Mutational analysis of a nanobody designed against a DUF4189 protein

The target was a DUF4189 domain-containing protein from Burkholderiales, possibly represented by a single domain. The site combined several strands with a short helical segment and adjoining loops.

Target sequence: MKTFVLWGLLLGLLISHQLSHAQAYPCSGPGPGEVVVGQTPGGQGVASMQLCQRAATQQQQPPVRWESRWGAIATDAPHAVLGTSTGQKSQASAERAATNDCMAKGGQNCVLQISYANTCAALAVSSKSTGTASRVGLADAEKAATKACQDGGGSDCRIYYSSCTQSQPIQ

Starting nanobody sequence: QLQLVESGGGLVQAGGSMRLSCAASGSSLGAAVGWHRQAPGKQRELVAAIVFGETFYDDSVKGRFTISRDNTKNTVYLQMNSLKVEDTAVYYCARSNGFTAANPDYWGQGTQVTVSS

Co-folded model of the target and the binder:
């Protein structure tokens, strides 16, 4: 864990939270990427000068890489079974995991309904129709699934299942 | 083969209560099961449904009727309270092979409910 190192002999100065070169230099004020770390003493005909350092926010960092995460929904309606998966590294893995979950819960003819990545999915049900959707946000996914259910003729659509899967950072 | 047998119908005075039962045999009821009714001279209509465990009601019976199921007995029920003469109909239990109760693939033979004033 890297911590910013505090430099300065002057009271009341802000703490630097980024490692940089140790050299302080005269400045007229902190500009972008700078912090005030001290002030030279004046005297003997020499003016006091404010000192700055470059903040570590301009230091290059390794790029963050993201790996997709998948989810899926499978069902067996004659056996009243819902199978789901989230956090899977591929579409195929998510679909297999949701199908396996459906079968483990007593499904015999499990059918995939939706697969999704780095988003949220929702399943809405009613007496007359169902709807599925995926969207970046959970509320939007639920709203879209409800609308799809309503467009299919449902007047009393309700969310039966919803979930999200998010990409994961890797170094 | 799935078979559905309704029971519990009969004559009841307005304001009264009645409980219908539908026993299923040969297969499970599945995700979508419901009660339909047909009054004389009218089309059969969905009255109440269970889809995956969520309950749904026609507006004319909401607050008065309650659908439930007991999976250990493979049975679905309709509790009917505050009955009105307009509730007079033949009541059918039905199961769908899909996610909705709108297109049943199995029907019971029906039970008559008559509400007298």
């Amino acid at each position: 864990m890297k911590t910013f190192v505090l430099w300065g002999l002057l009271l009341g100065l802000l703490i630097s939270h980024q490692l940089s070169h140790a050299q302080a230099y005269p400045c007229s004020g902190p500009g972008p990427g700078e912090v005030v770390v001290g002030q030279t003493p004046g005297g003997q005909g020499v003016a006091s000068m404010q000192l700055c350092q470059r903040a570590a926010t301009q230091q290059q960092q390794p790029p963050v890489r993201w790996e997709s995460r998948w989810g899926a929904i499978a069902t067996d309606a004659p056996h009243a079974v819902l199978g789901t998966s989230t956090g899977q590294k591929s579409q195929a893995s998510a679909e297999r995991a949701a199908t396996n979950d459906c079968m483990a819960k007593g499904g015999q003819n499990c059918v995939l309904q939706i697969s999704y990545a780095n988003t949220c999915a929702a399943l809405a049900v009613s007496s007359k129709s169902t709807g599925t959707a995926s969207r970046v946000g959970l509320a939007d996914a639920e709203k879209a699934a409800t609308k799809a259910c309503q467009d299919g003729g449902g007047s009393d659509c309700r969310i039966y299942y919803s979930s999200c899967t998010q990409s994961q950072p890797i170094q | 083969q799935l078979q559905l047998v309704e029971s519990g119908g009969g004559l009841v005075q307005a304001g009264g209560s009645m409980r219908l039962s539908c026993a299923a045999s040969g297969s499970s009821l599945g995700a979508a099961v419901g009660w339909h009714r047909q009054a004389p001279g009218k089309q059969r209509e969905l009255v109440a449904a269970i889809v995956f465990g969520e309950t749904f009601y026609d507006d004319s019976v909401k607050g008065r009727f309650t659908i439930s199921r007991d999976n250990t007995k493979n049975t679905v029920y309709l509790q009917m309270n505050s009955l009105k003469v307009e509730d007079t109909a033949v009541y059918y239990c039905a199961r769908s092979n899909g996610f909705t109760a709108a297109n049943p693939d199995y029907w019971g033979q029906g039970t008559q409910v008559t509400v007298s004033s």

All structures and outcomes described here were computed, and are plausible predictions that no measurement has checked. Residues were numbered sequentially along each chain, without an antibody numbering scheme.

In the starting nanobody, CDR1 met the target's helical segment, with Ser28 and Ala31 hydrogen-bonded to the backbone of target Pro78 and Ala77, respectively. CDR2 lay against target Ala80, Val125 and Tyr160, and its Glu54 formed a salt bridge with target Arg158. CDR3 reached from target Thr75 to the loop carrying Ser127 and Lys128.

The first variant, Val51→Ile in CDR2 with Phe99→Leu in CDR3, ranked far better than the start. Ile51 kept the contact with target Val125, while Leu99 stayed against target Thr75, Ala77 and Thr130 but no longer reached Gln113. Nanobody Phe52 gained contact with target Val81 and lost its backbone hydrogen bond to Tyr160. The aliphatic pair may have fitted these small target side chains more snugly, though neither mutation could be credited alone. Both were carried forward.

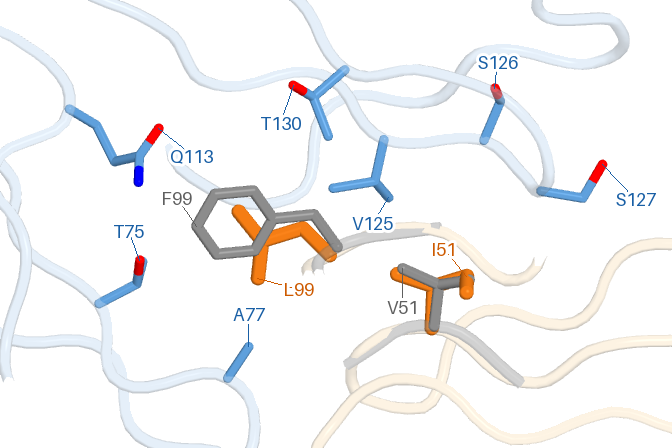
Val51→Ile and Phe99→Leu near target Thr75, Ala77, Val125 and Thr130, with old side chains gray, new ones orange and target residues blue. These views use one predicted model apiece and draw its polar contacts as dashes; the text counts only contacts that most of the models share.

Leu99→Gln was strongly disfavored relative to the best design so far. The nanobody could no longer be placed reliably, suggesting that a polar amide was a poor substitute for leucine against the methyl groups of target Thr75, Ala77 and Thr130.

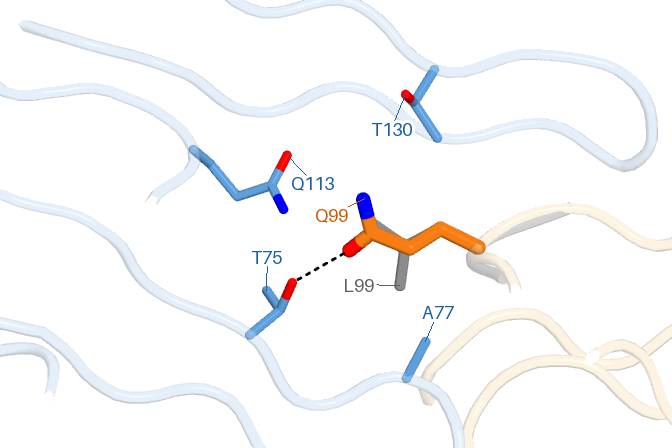
Leu99→Gln with target Thr75, Ala77 and Thr130.

In CDR2, Phe52→Met ranked worse. Methionine retained target Ala80 and Tyr160 but lost Thr75 and Val81, so a flexible chain apparently covered this largely nonpolar patch less well than a flat ring.

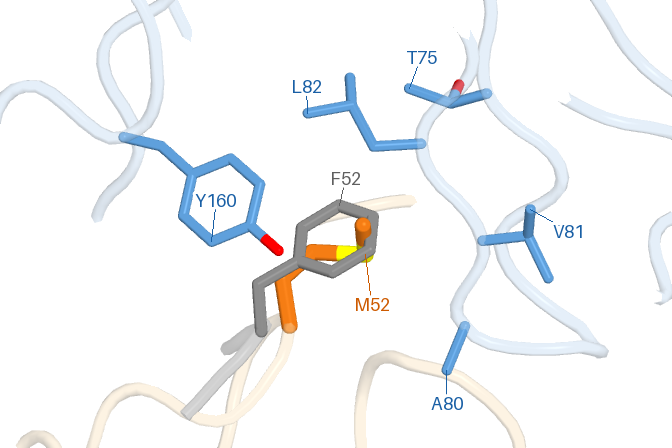
Phe52→Met with target Thr75, Ala80, Val81 and Tyr160.

Combining Phe56→Trp in CDR2 with Leu99→Tyr was predicted to be highly deleterious. No dependable complex emerged. Phe56 had rested against target Val125, Ser126, Ser127, Asp156 and Arg158, and extra bulk either there or at nanobody position 99 could have been responsible.

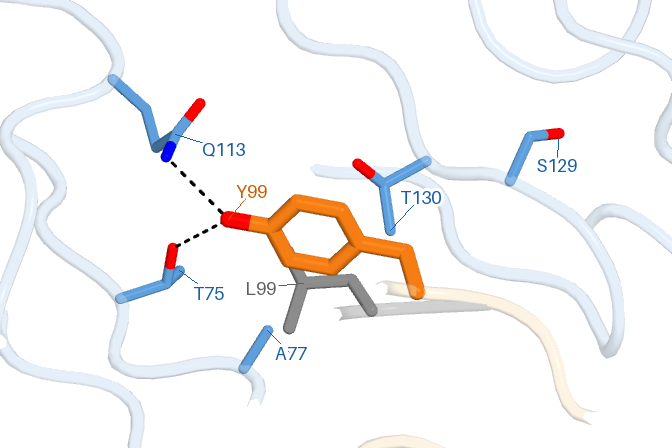
Leu99→Tyr with target Thr75, Ala77, Gln113 and Thr130.

The predicted effect of Ala31→Ile in CDR1 was strongly negative. Alanine had sat against target Ala77 and Ala80 while sharing a backbone hydrogen bond with Ala77, whereas the variant had no well-defined position. Such a close approach probably left little room for a branched side chain.

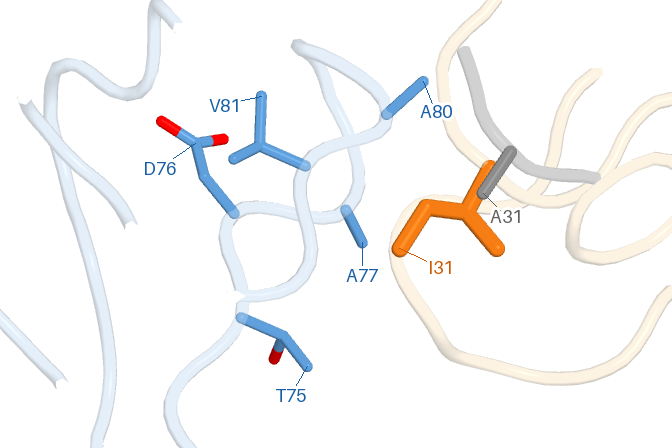
Ala31→Ile with target Ala77, Ala80 and Val81.

Phe52→Trp ranked far worse. The indole kept all of phenylalanine's partners and added target Ala77 and Val125, while nanobody Glu54 and Asn97 gained packing against target Arg158 and Pro78, respectively. Nanobody Leu99, however, lost target Ala77. The larger ring may have crowded its neighbors, and the broader contact brought no predicted benefit.

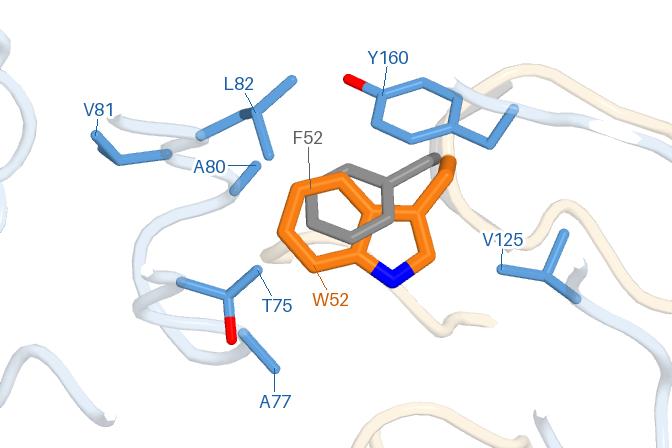
Phe52→Trp with target Ala77, Ala80, Val125 and Tyr160.

Phe52→Ile was predicted to diminish binding sharply. The model gave no trustworthy arrangement, suggesting that hydrophobicity without the ring's shape was insufficient to span target Thr75, Ala80, Val81 and Tyr160.

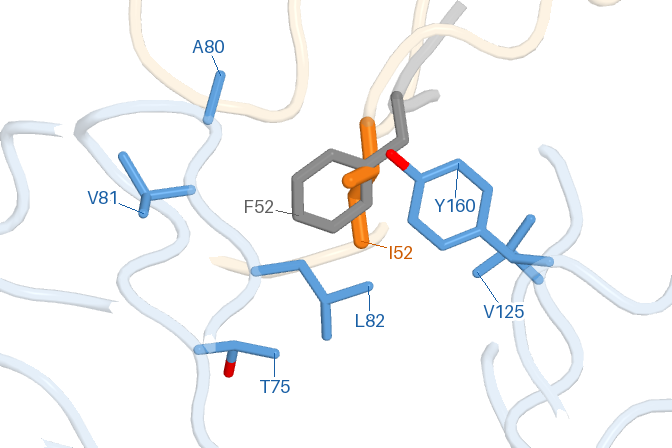
Phe52→Ile with target Thr75, Ala80, Val81 and Tyr160.

Gly30→Leu in CDR1 was heavily disfavored by the calculation. Glycine had skimmed target Ala77 through Ala80, whereas leucine only grazed Pro78. Nanobody Ser28 and Ala31 lost their hydrogen bonds to the helical segment, and Ile51 lost target Val125, although nanobody Ala31 and Asn97 gained contact with Pro78. Glycine may have permitted the loop conformation that aligned those bonds.

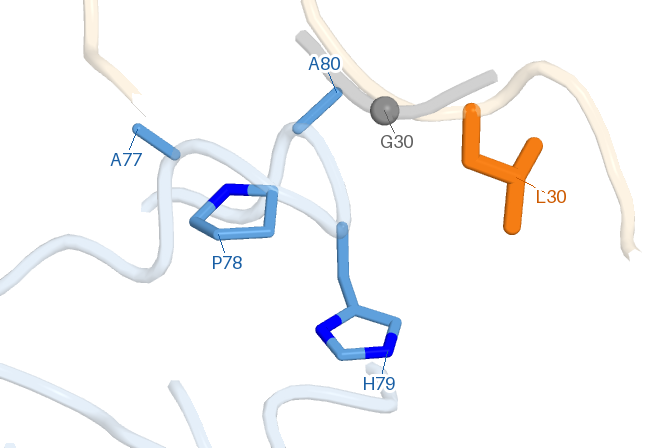
Gly30→Leu with target Ala77, Pro78, His79 and Ala80.

For Phe56→Thr, the predicted effect was large and negative. The nanobody's placement became uncertain, plausibly because threonine was too short to replace a ring lying across target Val125 to Ser127, Asp156 and Arg158.

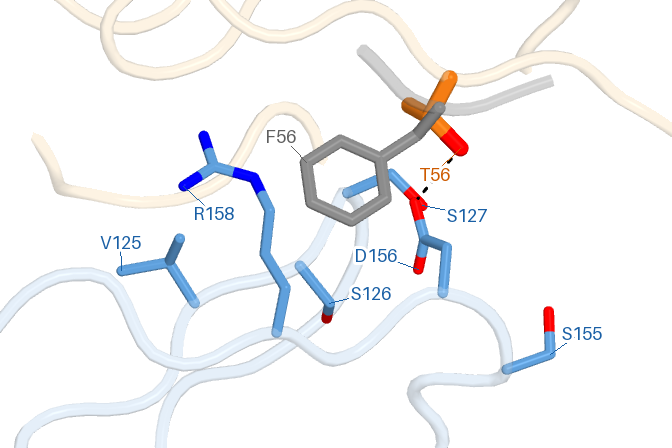
Phe56→Thr with target Val125, Ser127, Asp156 and Arg158.

Ile51→Pro together with Phe52→Ile ranked far worse. No reliable interface replaced the old contacts around target Val125 and Tyr160. Proline might have distorted CDR2, but Phe52→Ile had been strongly disfavored alone, leaving proline's share unknown.

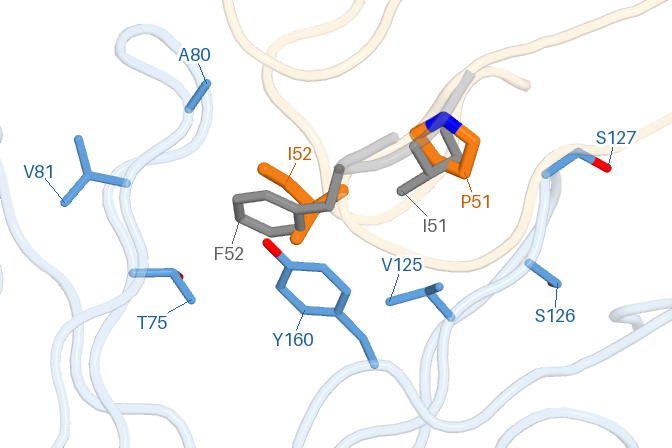
Ile51→Pro and Phe52→Ile, laid onto the earlier design's pose, with target Ala80, Val125 and Tyr160.

Thr100→His in CDR3 was predicted to be beneficial. Both residues lay against target Lys128 and Ser129, so the contacts did not explain the gain, although the imidazole may have offered a broader face to the lysine's aliphatic stem. This variant became the best design so far.

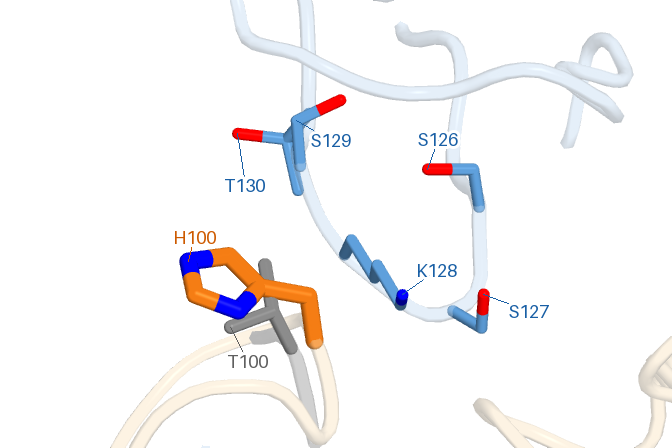
Thr100→His with target Lys128 and Ser129.

On that background, Phe52→Val was strongly disfavored. The model could not settle on a complex, consistent with a short, branched side chain failing to bridge target Ala80, Val81 and Tyr160 as the ring had.

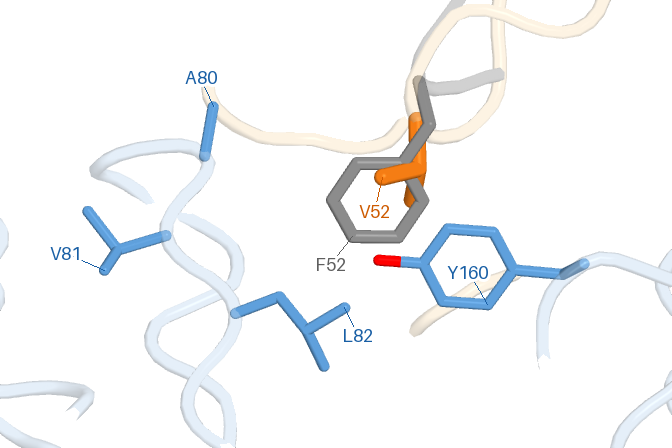
Phe52→Val with target Ala80, Val81 and Tyr160.

Pairing Gly30→Tyr with Leu99→His was predicted to diminish binding greatly. The variant could not be positioned with confidence. Either bulk beside the target's helical segment or polarity against target Thr75, Ala77 and Thr130 would fit the earlier single mutations, but the effects were not separable.

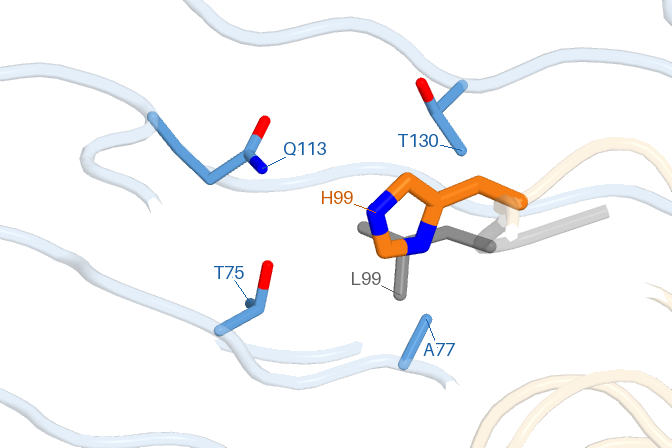
Leu99→His, laid onto the earlier design's pose, with target Thr75, Ala77 and Thr130.

Phe52→Tyr ranked far worse. Tyrosine remained against target Ala80 and Tyr160 but traded packing with Val81 for a hydrogen bond to its backbone, and nanobody Asn97 reached target Pro78. The new bond perhaps failed to repay the cost of accommodating a hydroxyl in this nonpolar patch.

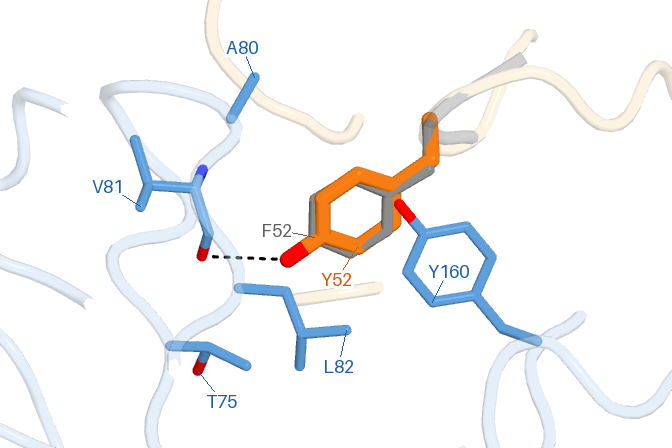
Phe52→Tyr with target Ala80, Val81 and Tyr160.

Phe52→Trp, now in the presence of His100, was predicted to be deleterious, though less severely than before. The indole added target Thr75, Ala77 and Val125, and nanobody Asn97 met target Pro78. Leu99 again lost target Ala77, supporting the inference that nanobody positions 52 and 99 competed for space.

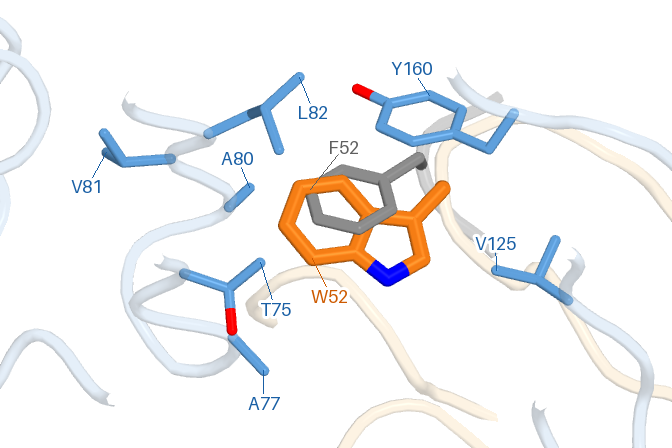
Phe52→Trp with target Thr75, Ala77, Val125 and Tyr160.

Ala101→Leu in CDR3 was predicted to boost binding. The backbone hydrogen bond with target Ser127 persisted, and leucine made no new target contact itself. Elsewhere, nanobody Ile51 reached Ser127, and nanobody Arg95 settled against target Pro78 and hydrogen-bonded to its backbone. The benefit was therefore possibly indirect, through an adjustment of the loops. The mutation was retained.

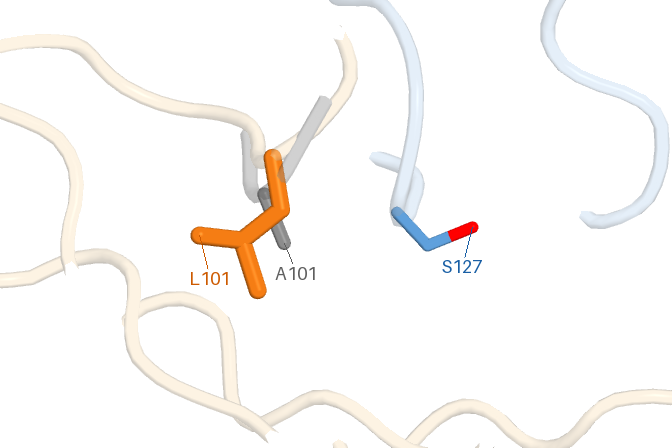
Ala101→Leu with target Ser127.

Ala31→Leu with His100→Ser ranked far worse than this new best design. No credible complex was obtained. Leucine may have crowded target Ala77 and Ala80, or serine may have covered too little of target Lys128 and Ser129; neither mutation was examined alone.

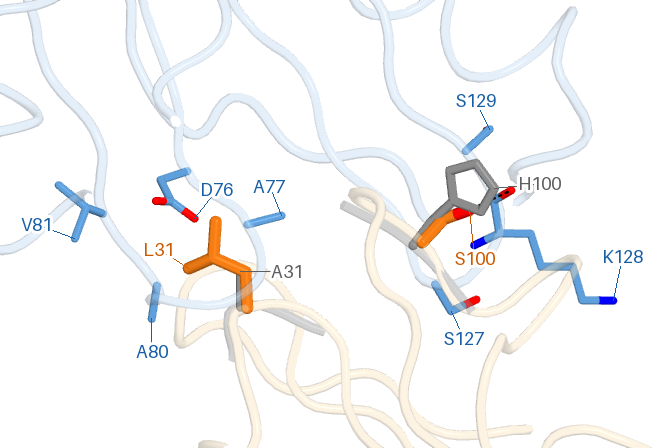
Ala31→Leu and His100→Ser with target Ala77, Ala80, Lys128 and Ser129.

Ala31→Met was disfavored by the calculation. Methionine preserved alanine's contacts, including the backbone bond, and extended to target Val81. However, nanobody Phe52 exchanged target Ala80 and Val81 for Leu123 and Val125, and nanobody Ile51 lost Val125. The flexible chain seemed easier to accommodate than isoleucine, but at the price of displacing the phenyl ring.

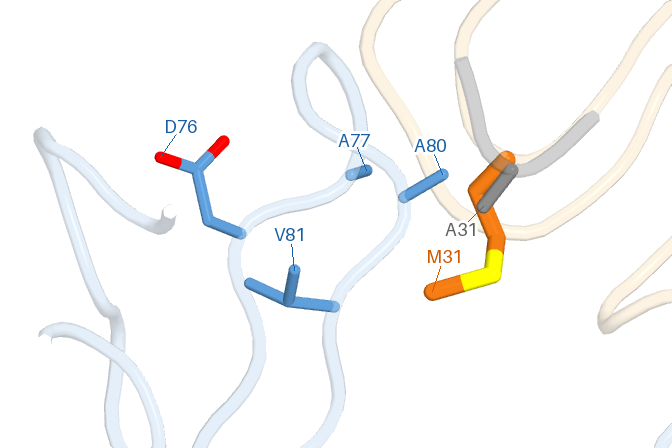
Ala31→Met with target Ala77, Ala80 and Val81.

The best design overall carried Val51→Ile, Phe99→Leu, Thr100→His and Ala101→Leu. It ranked far better than the start, and its interface was predicted with confidence.

Final nanobody sequence: QLQLVESGGGLVQAGGSMRLSCAASGSSLGAAVGWHRQAPGKQRELVAAIIFGETFYDDSVKGRFTISRDNTKNTVYLQMNSLKVEDTAVYYCARSNGLHLANPDYWGQGTQVTVSS

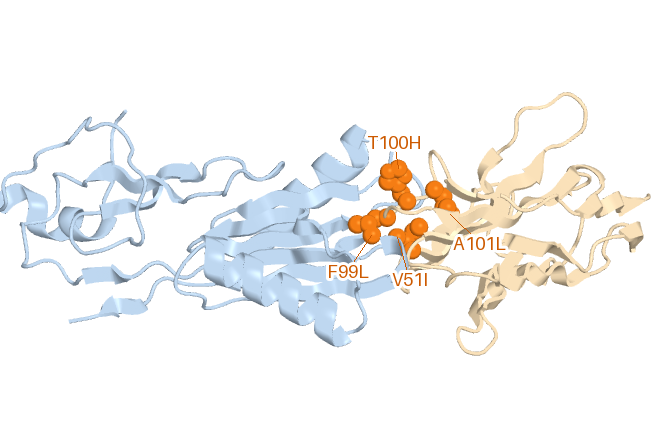
The final complex, with the target pale blue, the nanobody pale orange and side chains differing from the start as orange spheres.

Taken together, the predictions favored a binder with phenylalanine at position 52, against target Ala80, Val81 and Tyr160, and at position 56, between target Val125 and Arg158. Flanking them, aliphatic Ile51 and Leu99 were favored as a pair. Along the target's Ser127 to Ser129 loop, the preferred binder residues were His100 and Leu101, each larger than the residue it replaced. Beside the helical segment, the small Gly30 and Ala31 were preferred. The modelled interface also included hydrogen bonds from binder Ser28, Ala31, Thr55, Arg95 and Leu101 and the Glu54 salt bridge, whose individual contributions were not isolated.

The predictions argued against enlarging binder positions 30 or 31, shrinking position 56 to threonine, placing a polar amide at 99, or replacing Phe52 with an aliphatic, flexible, bulkier or hydroxylated side chain. Additional contacts were not favored when they came at the expense of the existing fit around target Ala77, Ala80 and Val81.